A glutamate stands out at this binding site, placing a negative charge at the end of a largely hydrophobic stretch of helix. It belongs to the target, a bacterial transcriptional regulator of the PadR family, whose sequence here may cover only one domain. The binder is a 69-residue minibinder with two helices joined by a loop. All structures and effects on binding are model predictions, and experiments might show otherwise.

Target: MTVAASRRTELLRGVLDLCLLAVISESPAYGYEMTKRLGDRGLVRVGEGSIYPLLGRLERDGLVETYRARSSNGGPPRKYYRPSQAGRVALAIGLPEWRATRDAVDAVLASARIEGAS

Starting binder: GEEEALEEIEDYARAQARRARDRRREVVKNNPNFSEEDKRIALALIKRKLRRYVEDFTEDGLEEWRENQ

Computed backbone of the complex, before any changes:
Amino acid sequence: MTVAASRRTELLRGVLDLCLLAVISESPAYGYEMTKRLGDRGLVRVGEGSIYPLLGRLERDGLVETYRARSSNGGPPRKYYRPSQAGRVALAIGLPEWRATRDAVDAVLASARIEGAS
Amino acid sequence: GEEEALEEIEDYARAQARRARDRRREVVKNNPNFSEEDKRIALALIKRKLRRYVEDFTEDGLEEWRENQ
């Protein structure tokens, strides 16, 4: 039995949720705007098809609020997301947890040796 | 067998969840920027996340165990 695969699955699932909360905490956004903001920071494989299931979960969990509005560029009204009070709290407790995990992974990887490099 | 593997996997997950809960409770309790309502929300979020962790870990762990039999 391996524990690592289960932890890796949980880690990936929680990181994207945190990223979405962080993006909409900067300012409310609709789906395309979120993918663009993520992509601008290097998360280019996260498209709209990947984030809508996550947004649905965040909404069911009460972590985001939605409203309809036109974007500054005009066009049809869009569904905008912003953090709820619970979403702001989730971000506040999630950020230090992520940083601790990042630092732990980095510490382990810093000692790694690549076999056969000689 | 499988029933014993499930019990071991779940026991491990629950132990990890209890340690994580205790750490997170202290961080929440000591956060000067949290109102009392924020603390209540944070504790509820922590409990929900750890319950989901135990469920997901156990399911994934059992699947991995089956693949290696």

That glutamate is Glu97, and it initially forms salt bridges with the binder's Arg24 and Lys49. The binder's Phe34, Ile41 and Leu45 cover the neighboring target surface of Ala86, Val89, Ala90, Ala92 and Ile93. Binder Asp38 hydrogen-bonds to target Gln85, and binder Arg48 and Arg52 meet target Asp61. Each mutant is made from, and compared with, the best design so far, called the incumbent. Edits always refer to the binder.

## Mutant 1

Y53P/D56I is predicted to be strongly deleterious, and the starting design remains the incumbent. Both positions lie in helix 2, where Tyr53 has no stable target contact and Asp56 sits near the like charge of target Glu10. Removing that repulsion looks reasonable, but the mutant yields no reliable complex. Proline lacks a backbone amide hydrogen and may disrupt the helix, masking any effect of Ile56.

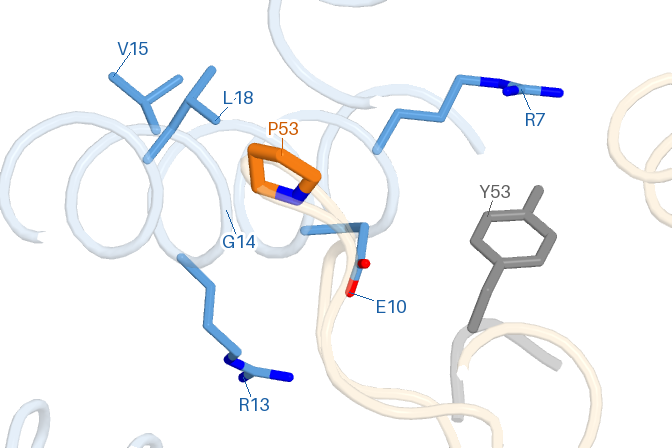
Y53P is overlaid on the earlier pose near target Arg7, Glu10 and Arg13, with the old side chain in gray, the new one in orange and target residues in blue. Here and below, any dashes link polar atoms that lie close in one sampled model; the text counts only contacts that most of the models share.

## Mutant 2

Y12F/I41L/F57Y is a much poorer predicted binder and is discarded. The model cannot place it with confidence. Of the replaced residues, only Ile41 in helix 2 has steady contacts, lying against target Gln85, Ala86 and Val89. Leucine is equally hydrophobic but branches differently, so shape may matter here, although the aromatic swaps could also contribute.

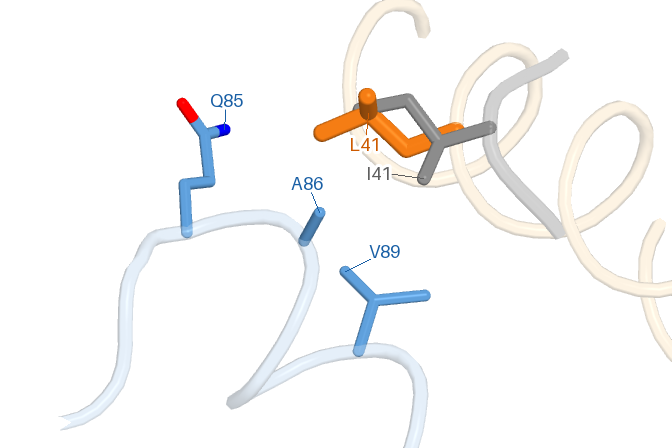
I41L is shown with target Gln85, Ala86 and Val89.

## Mutant 3

R24L/V27I is superior by the score and becomes the incumbent. In helix 1, Leu24 gives up the arginine's salt bridge to target Glu97 but still packs against that residue. Val27 has no stable contact, whereas the longer Ile27 reaches target Ile93 and Pro96. The added nonpolar packing plausibly outweighs the lost ion pair, particularly as binder Lys49 still pairs with Glu97.

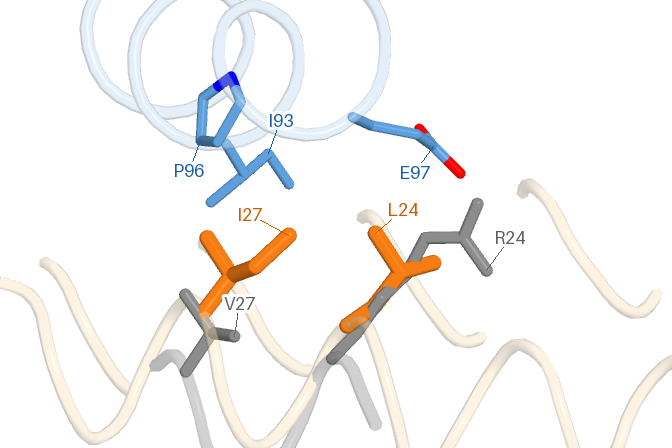
V27I and R24L are shown with target Ile93, Pro96 and Glu97.

## Mutant 4

L24I/K49I is predicted to be highly deleterious and is not kept. Both original side chains meet target Glu97, Leu24 by packing and Lys49, from helix 2, by a salt bridge. No dependable pose remains after the edits. Isoleucine cannot supply the lysine's charge, which may leave the glutamate covered without a partner, and its β-branch may also fit poorly at position 24.

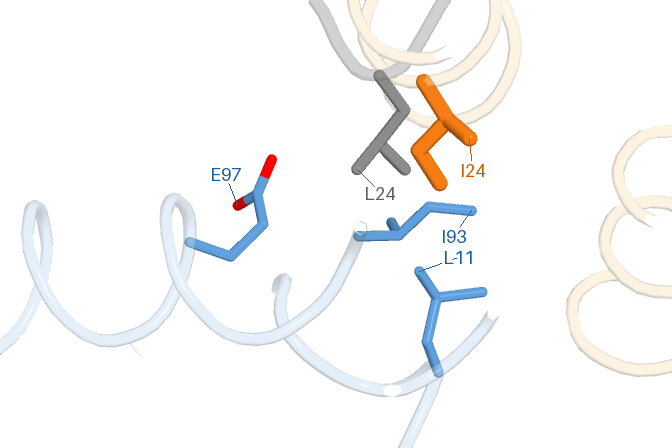
L24I is shown with target Leu11, Ile93 and Glu97.

## Mutant 5

L6R/A42G is a better predicted binder, and both edits are carried forward. Position 6 in helix 1 makes no steady target contact with either side chain. Position 42 in helix 2 only grazes target Val89 and Ile93, before and after, but binder Val28 now packs against Ile93. Removing the alanine methyl may let the helices settle closer to the target, though neither edit is tested alone.

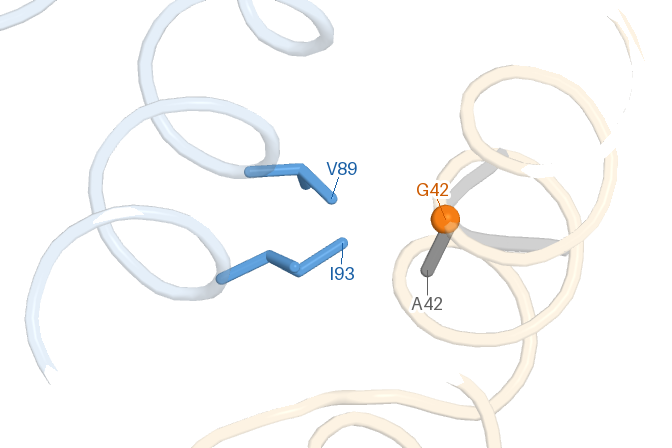
A42G is shown with target Val89 and Ile93.

## Mutant 6

R51K/E67A is predicted to be neutral, so the incumbent stands. Both positions are in helix 2, and neither engages the target consistently in either form. The result fits a conservative exchange of basic residues and a helix-friendly alanine outside the interface.

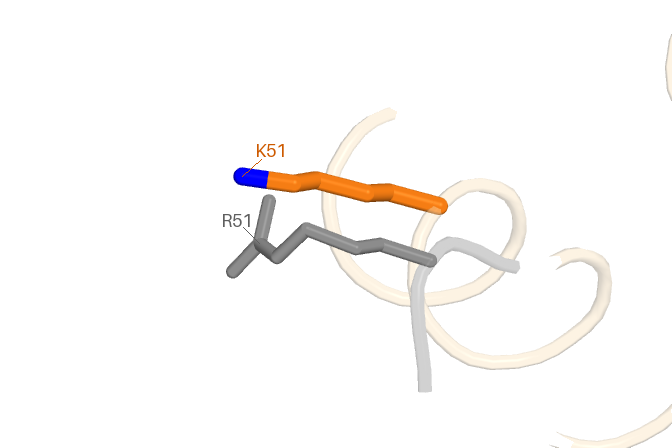
R51K is shown with no target residue near enough to be drawn.

## Mutant 7

G1S/I27V/G42A is far inferior by the score and is dropped. Position 1 stays clear of the target, while the other edits restore starting residues. Val27 loses the isoleucine's packing on target Ile93, Pro96 and Glu97. Ala42 gains contact with Ile93, but binder Val28 loses it, and binder Phe34 leaves target Val89. This supports the idea that reach at position 27 and minimal bulk at position 42 seat the binder, without separating their contributions.

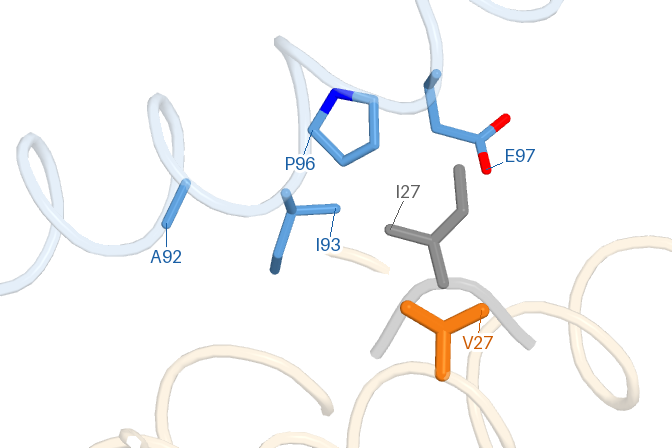
I27V is shown with target Ala92, Ile93, Pro96 and Glu97.

## Mutant 8

I41E/K49E is predicted to be severely deleterious, leaving the incumbent unchanged. The model finds no convincing binding mode. Glu41 would bring a carboxylate onto target Ala86 and Val89, where isoleucine offers nonpolar packing. Glu49 would turn the salt bridge with target Glu97 into a repulsion. Either change could explain the result.

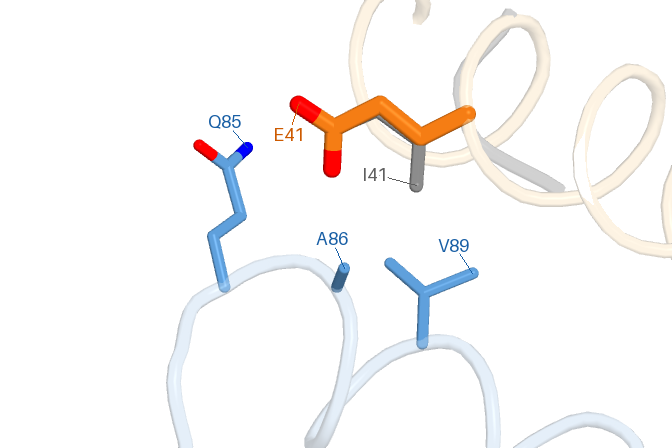
I41E is overlaid on the earlier pose beside target Gln85, Ala86 and Val89.

## Mutant 9

N31S/F34M/R48M is a far poorer predicted binder and is set aside. In the loop, Ser31 loses the asparagine's marginal contact with target Ala92. Met34 holds only target Ile93, whereas the phenylalanine ring also covers Val89 and Ala92. In helix 2, Met48 loses both the arginine's packing on target Asp61 and its hydrogen bond to that residue's backbone. A new contact between binder Leu45 and target Leu63 apparently cannot offset these losses.

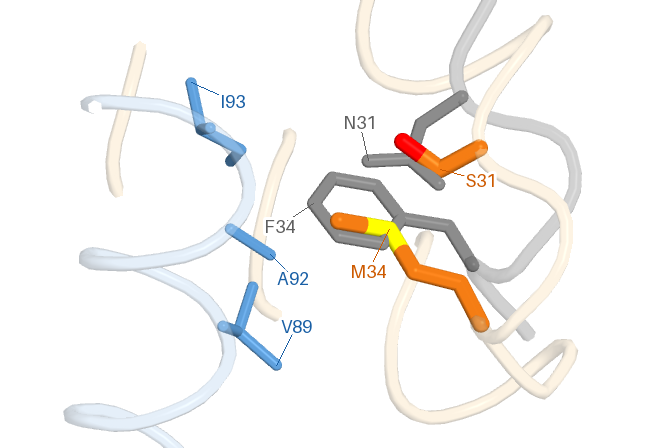
F34M and N31S are shown with target Val89, Ala92 and Ile93.

## Mutant 10

K49M/E64N is inferior by the score and is not adopted. Position 64 stays out of contact. Met49 gives up the salt bridge with target Glu97 and lies instead against target Thr9, Glu10 and Leu11, and the pose shifts. Binder Ala20, Glu37 and Leu45 gain contacts with target Thr9, Gln85 and Ala86, respectively, but Ile27 leaves target Glu97 and Leu45 leaves target Val89. The lysine's charge probably helps hold this incumbent in register.

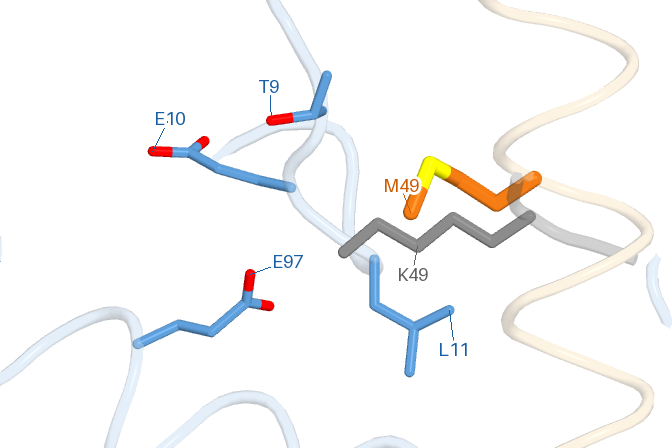
K49M is shown with target Thr9, Glu10, Leu11 and Glu97.

## Mutant 11

L24Y/D38E/G61A is predicted to be markedly deleterious, and the incumbent is retained. Tyr24 adds contact with target Ile93 while still touching Glu97, but binder Ile27 loses its packing on Glu97 and Lys49 loses its salt bridge, perhaps through crowding by the ring. In helix 2, Glu38 touches target Gln85 and Val89 but lacks the shorter aspartate's hydrogen bond to Gln85. Binder position 61 has no steady contact either way.

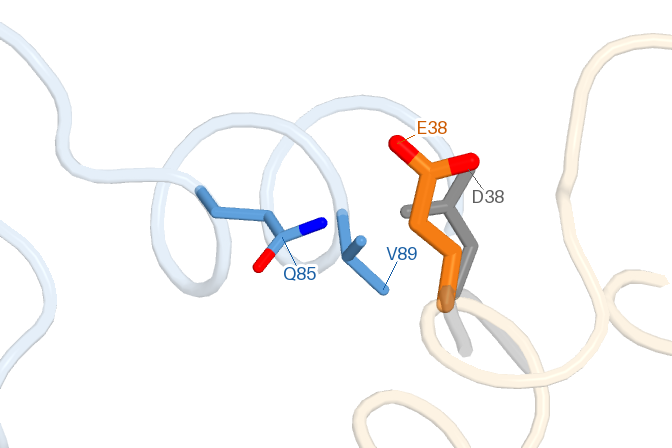
D38E is shown with target Gln85 and Val89.

## Mutant 12

R52L/F57I is a poorer predicted binder and is not carried forward. Leu52 in helix 2 cannot reproduce the arginine's salt bridge to target Asp61, and binder Arg48, one turn away, also loses its packing there. Position 57 has no stable target contact before or after. The loss of charge pairing at this edge of the site is the likeliest cause.

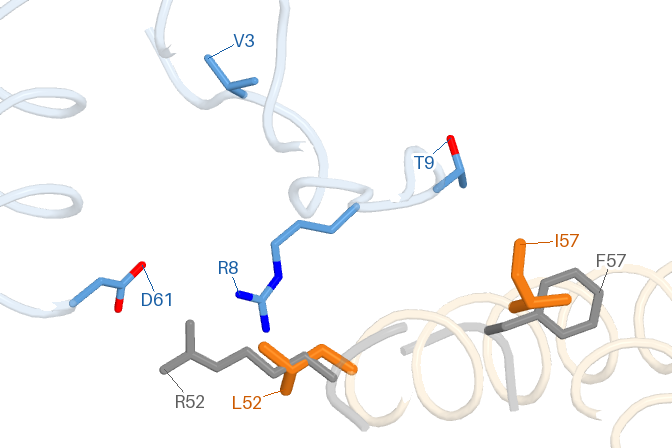
R52L and F57I are shown with target Val3, Arg8, Thr9 and Asp61.

## Mutant 13

I41M/L45Q/F57L is greatly inferior by the score and is discarded. No reliable complex is obtained. In the incumbent, Ile41 and Leu45 lie on successive turns of helix 2 and together cover target Ala86, Val89 and Ala90, while Phe57 is off the interface. A flexible methionine and a polar glutamine probably match this nonpolar patch less well.

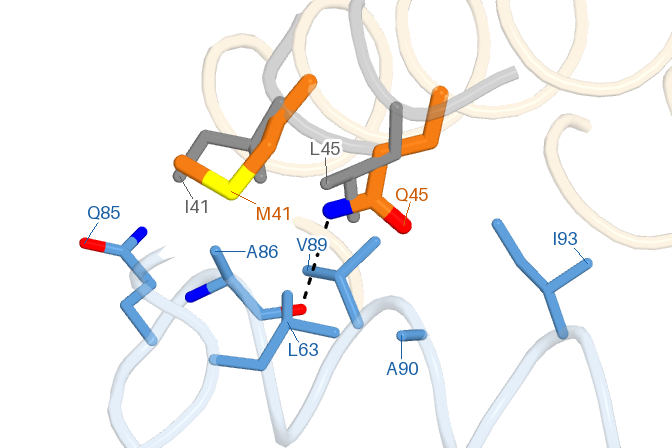
L45Q and I41M are shown with target Leu63, Gln85, Ala86, Val89, Ala90 and Ile93.

## Mutant 14

L24D/G42K is predicted to be strongly deleterious, so neither edit is kept. The binder's placement becomes uncertain. Asp24 would put a negative charge where leucine rests against target Glu97. Lys42 would insert a long, charged side chain beside target Val89 and Ile93, where glycine appears to allow a close approach.

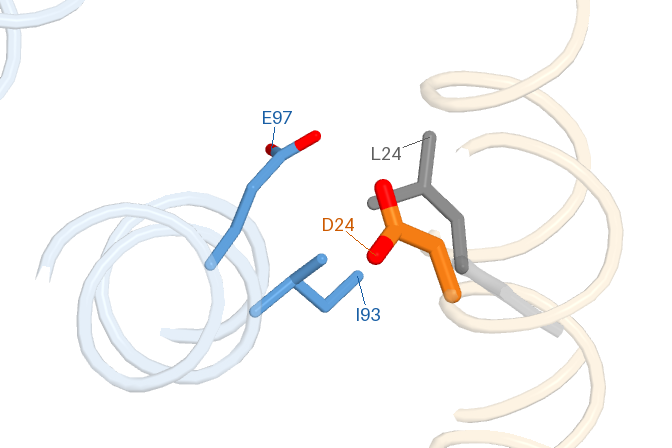
L24D is overlaid on the earlier pose beside target Ile93 and Glu97.

## Mutant 15

I27W/L45S is a much poorer predicted binder and leaves the incumbent in place. It has no well-defined pose. Tryptophan may be too large for the space Ile27 fills against target Ile93, Pro96 and Glu97. Serine, small and polar, would withdraw the cover that Leu45 gives target Val89 and Ala90. The bulky edit therefore cannot be judged on its own.

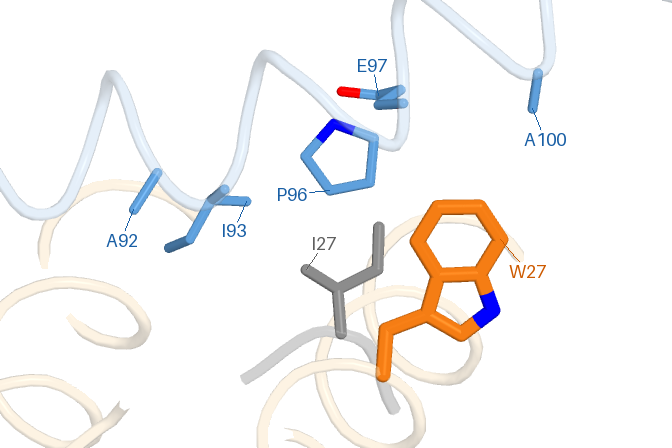
I27W is overlaid on the earlier pose among target Ala92, Ile93, Pro96, Glu97 and Ala100.

## Mutant 16

E7A/A20R/L62M is predicted to be beneficial and becomes the incumbent. Ala20 in helix 1 has no steady target contact, but Arg20 forms a salt bridge with target Glu97. Helix 1 thus regains the charge pairing given up with R24L while keeping the leucine's packing. Positions 7 and 62 remain out of contact, making Arg20 the most plausible, though not isolated, source of the gain.

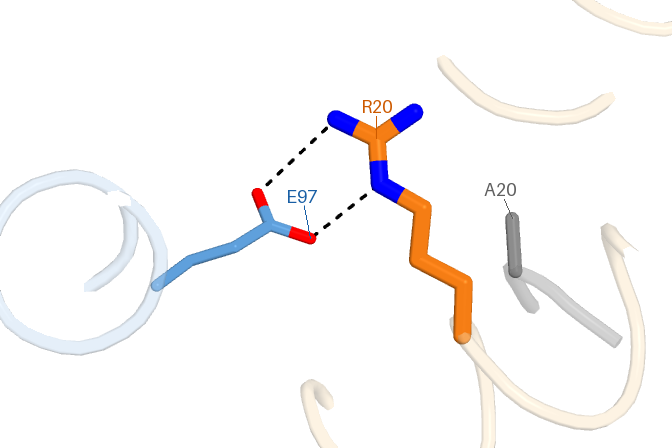
A20R is shown with target Glu97.

## Mutant 17

R20K/V28I/I41S is far inferior by the score and is dropped. The model gives no trustworthy pose. Lys20 keeps the charge that pairs with target Glu97 but has less reach, and Ile28 adds bulk where valine meets target Ile93. The most drastic edit is Ser41, which would remove much of the packing on target Gln85, Ala86 and Val89 and is the leading suspect.

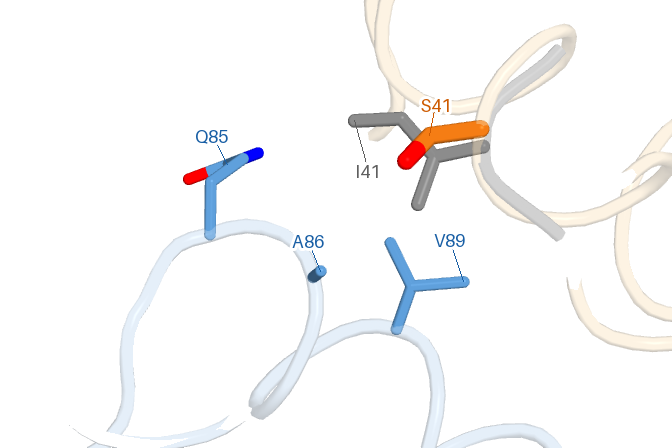
I41S is shown with target Gln85, Ala86 and Val89.

## Mutant 18

I41L/L45R is predicted to be severely deleterious and is not adopted. The binder cannot be placed confidently. Arg45 would bring a charge onto target Val89 and Ala90, which suit the original leucine. Leu41 again alters the shape presented to target Gln85, Ala86 and Val89, and as in mutant 2, its own effect is unresolved.

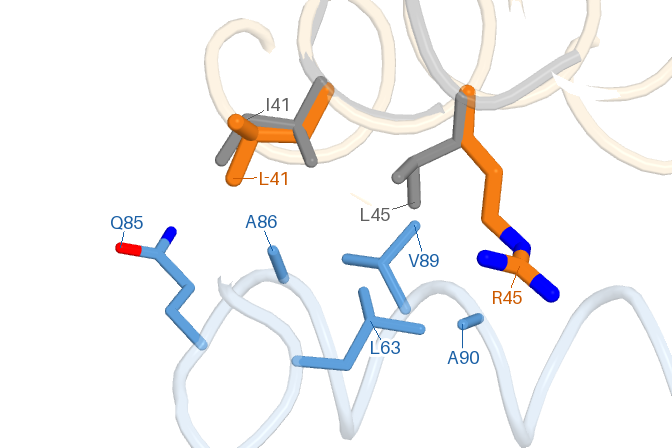
I41L and L45R are shown with target Leu63, Gln85, Ala86, Val89 and Ala90.

## The resulting design

The best design is mutant 16, which carries L6R/E7A/A20R/R24L/V27I/A42G/L62M. It is a far better predicted binder than the starting design, and its interface is modelled with confidence.

Final binder: GEEEARAEIEDYARAQARRRRDRLREIVKNNPNFSEEDKRIGLALIKRKLRRYVEDFTEDGMEEWRENQ

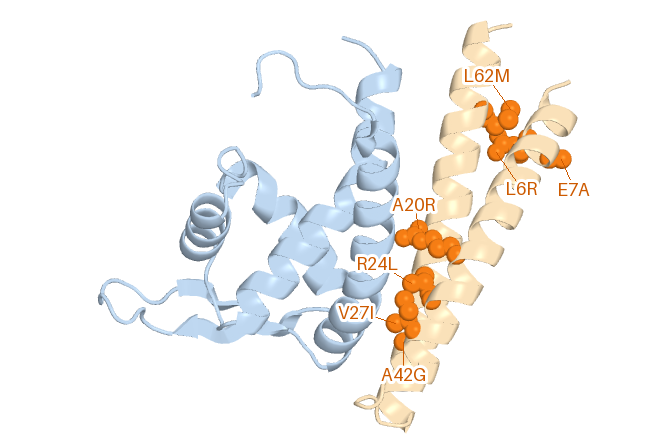
The final complex is shown with the target in pale blue, the binder in pale orange and the side chains that differ from the start as orange spheres.

The predictions favor closely fitted nonpolar side chains along the target helix from Ala86 to Pro96. Binder Ile41 and Leu45 cover Ala86, Val89 and Ala90, Phe34 spans Val89, Ala92 and Ile93, and Ile27 and Val28 extend the packing over Ile93 and, for Ile27, Pro96. Glycine at position 42 appears to leave room for this fit. Every mutant altering position 41 or 45 loses a reliable pose, although each carries other edits too.

Around this core, the predictions favor complementary polar groups. Target Glu97 is best served by leucine packing from binder position 24 together with a positive partner. That partner is Arg20 in the final model, where the earlier Lys49 bridge is no longer among the contacts, although all mutants replacing Lys49 fare worse. Target Asp61 is suited by arginines at binder positions 48 and 52, and target Gln85 by a hydrogen bond from Asp38. Binder Asp56 still lies near target Glu10, and the value of removing that repulsion is unknown.

The changes to avoid, by these predictions, are polar or charged residues at positions 41 and 45, acidic residues facing Glu97, added bulk at position 42, a shorter or much larger side chain at position 27, and proline within helix 2.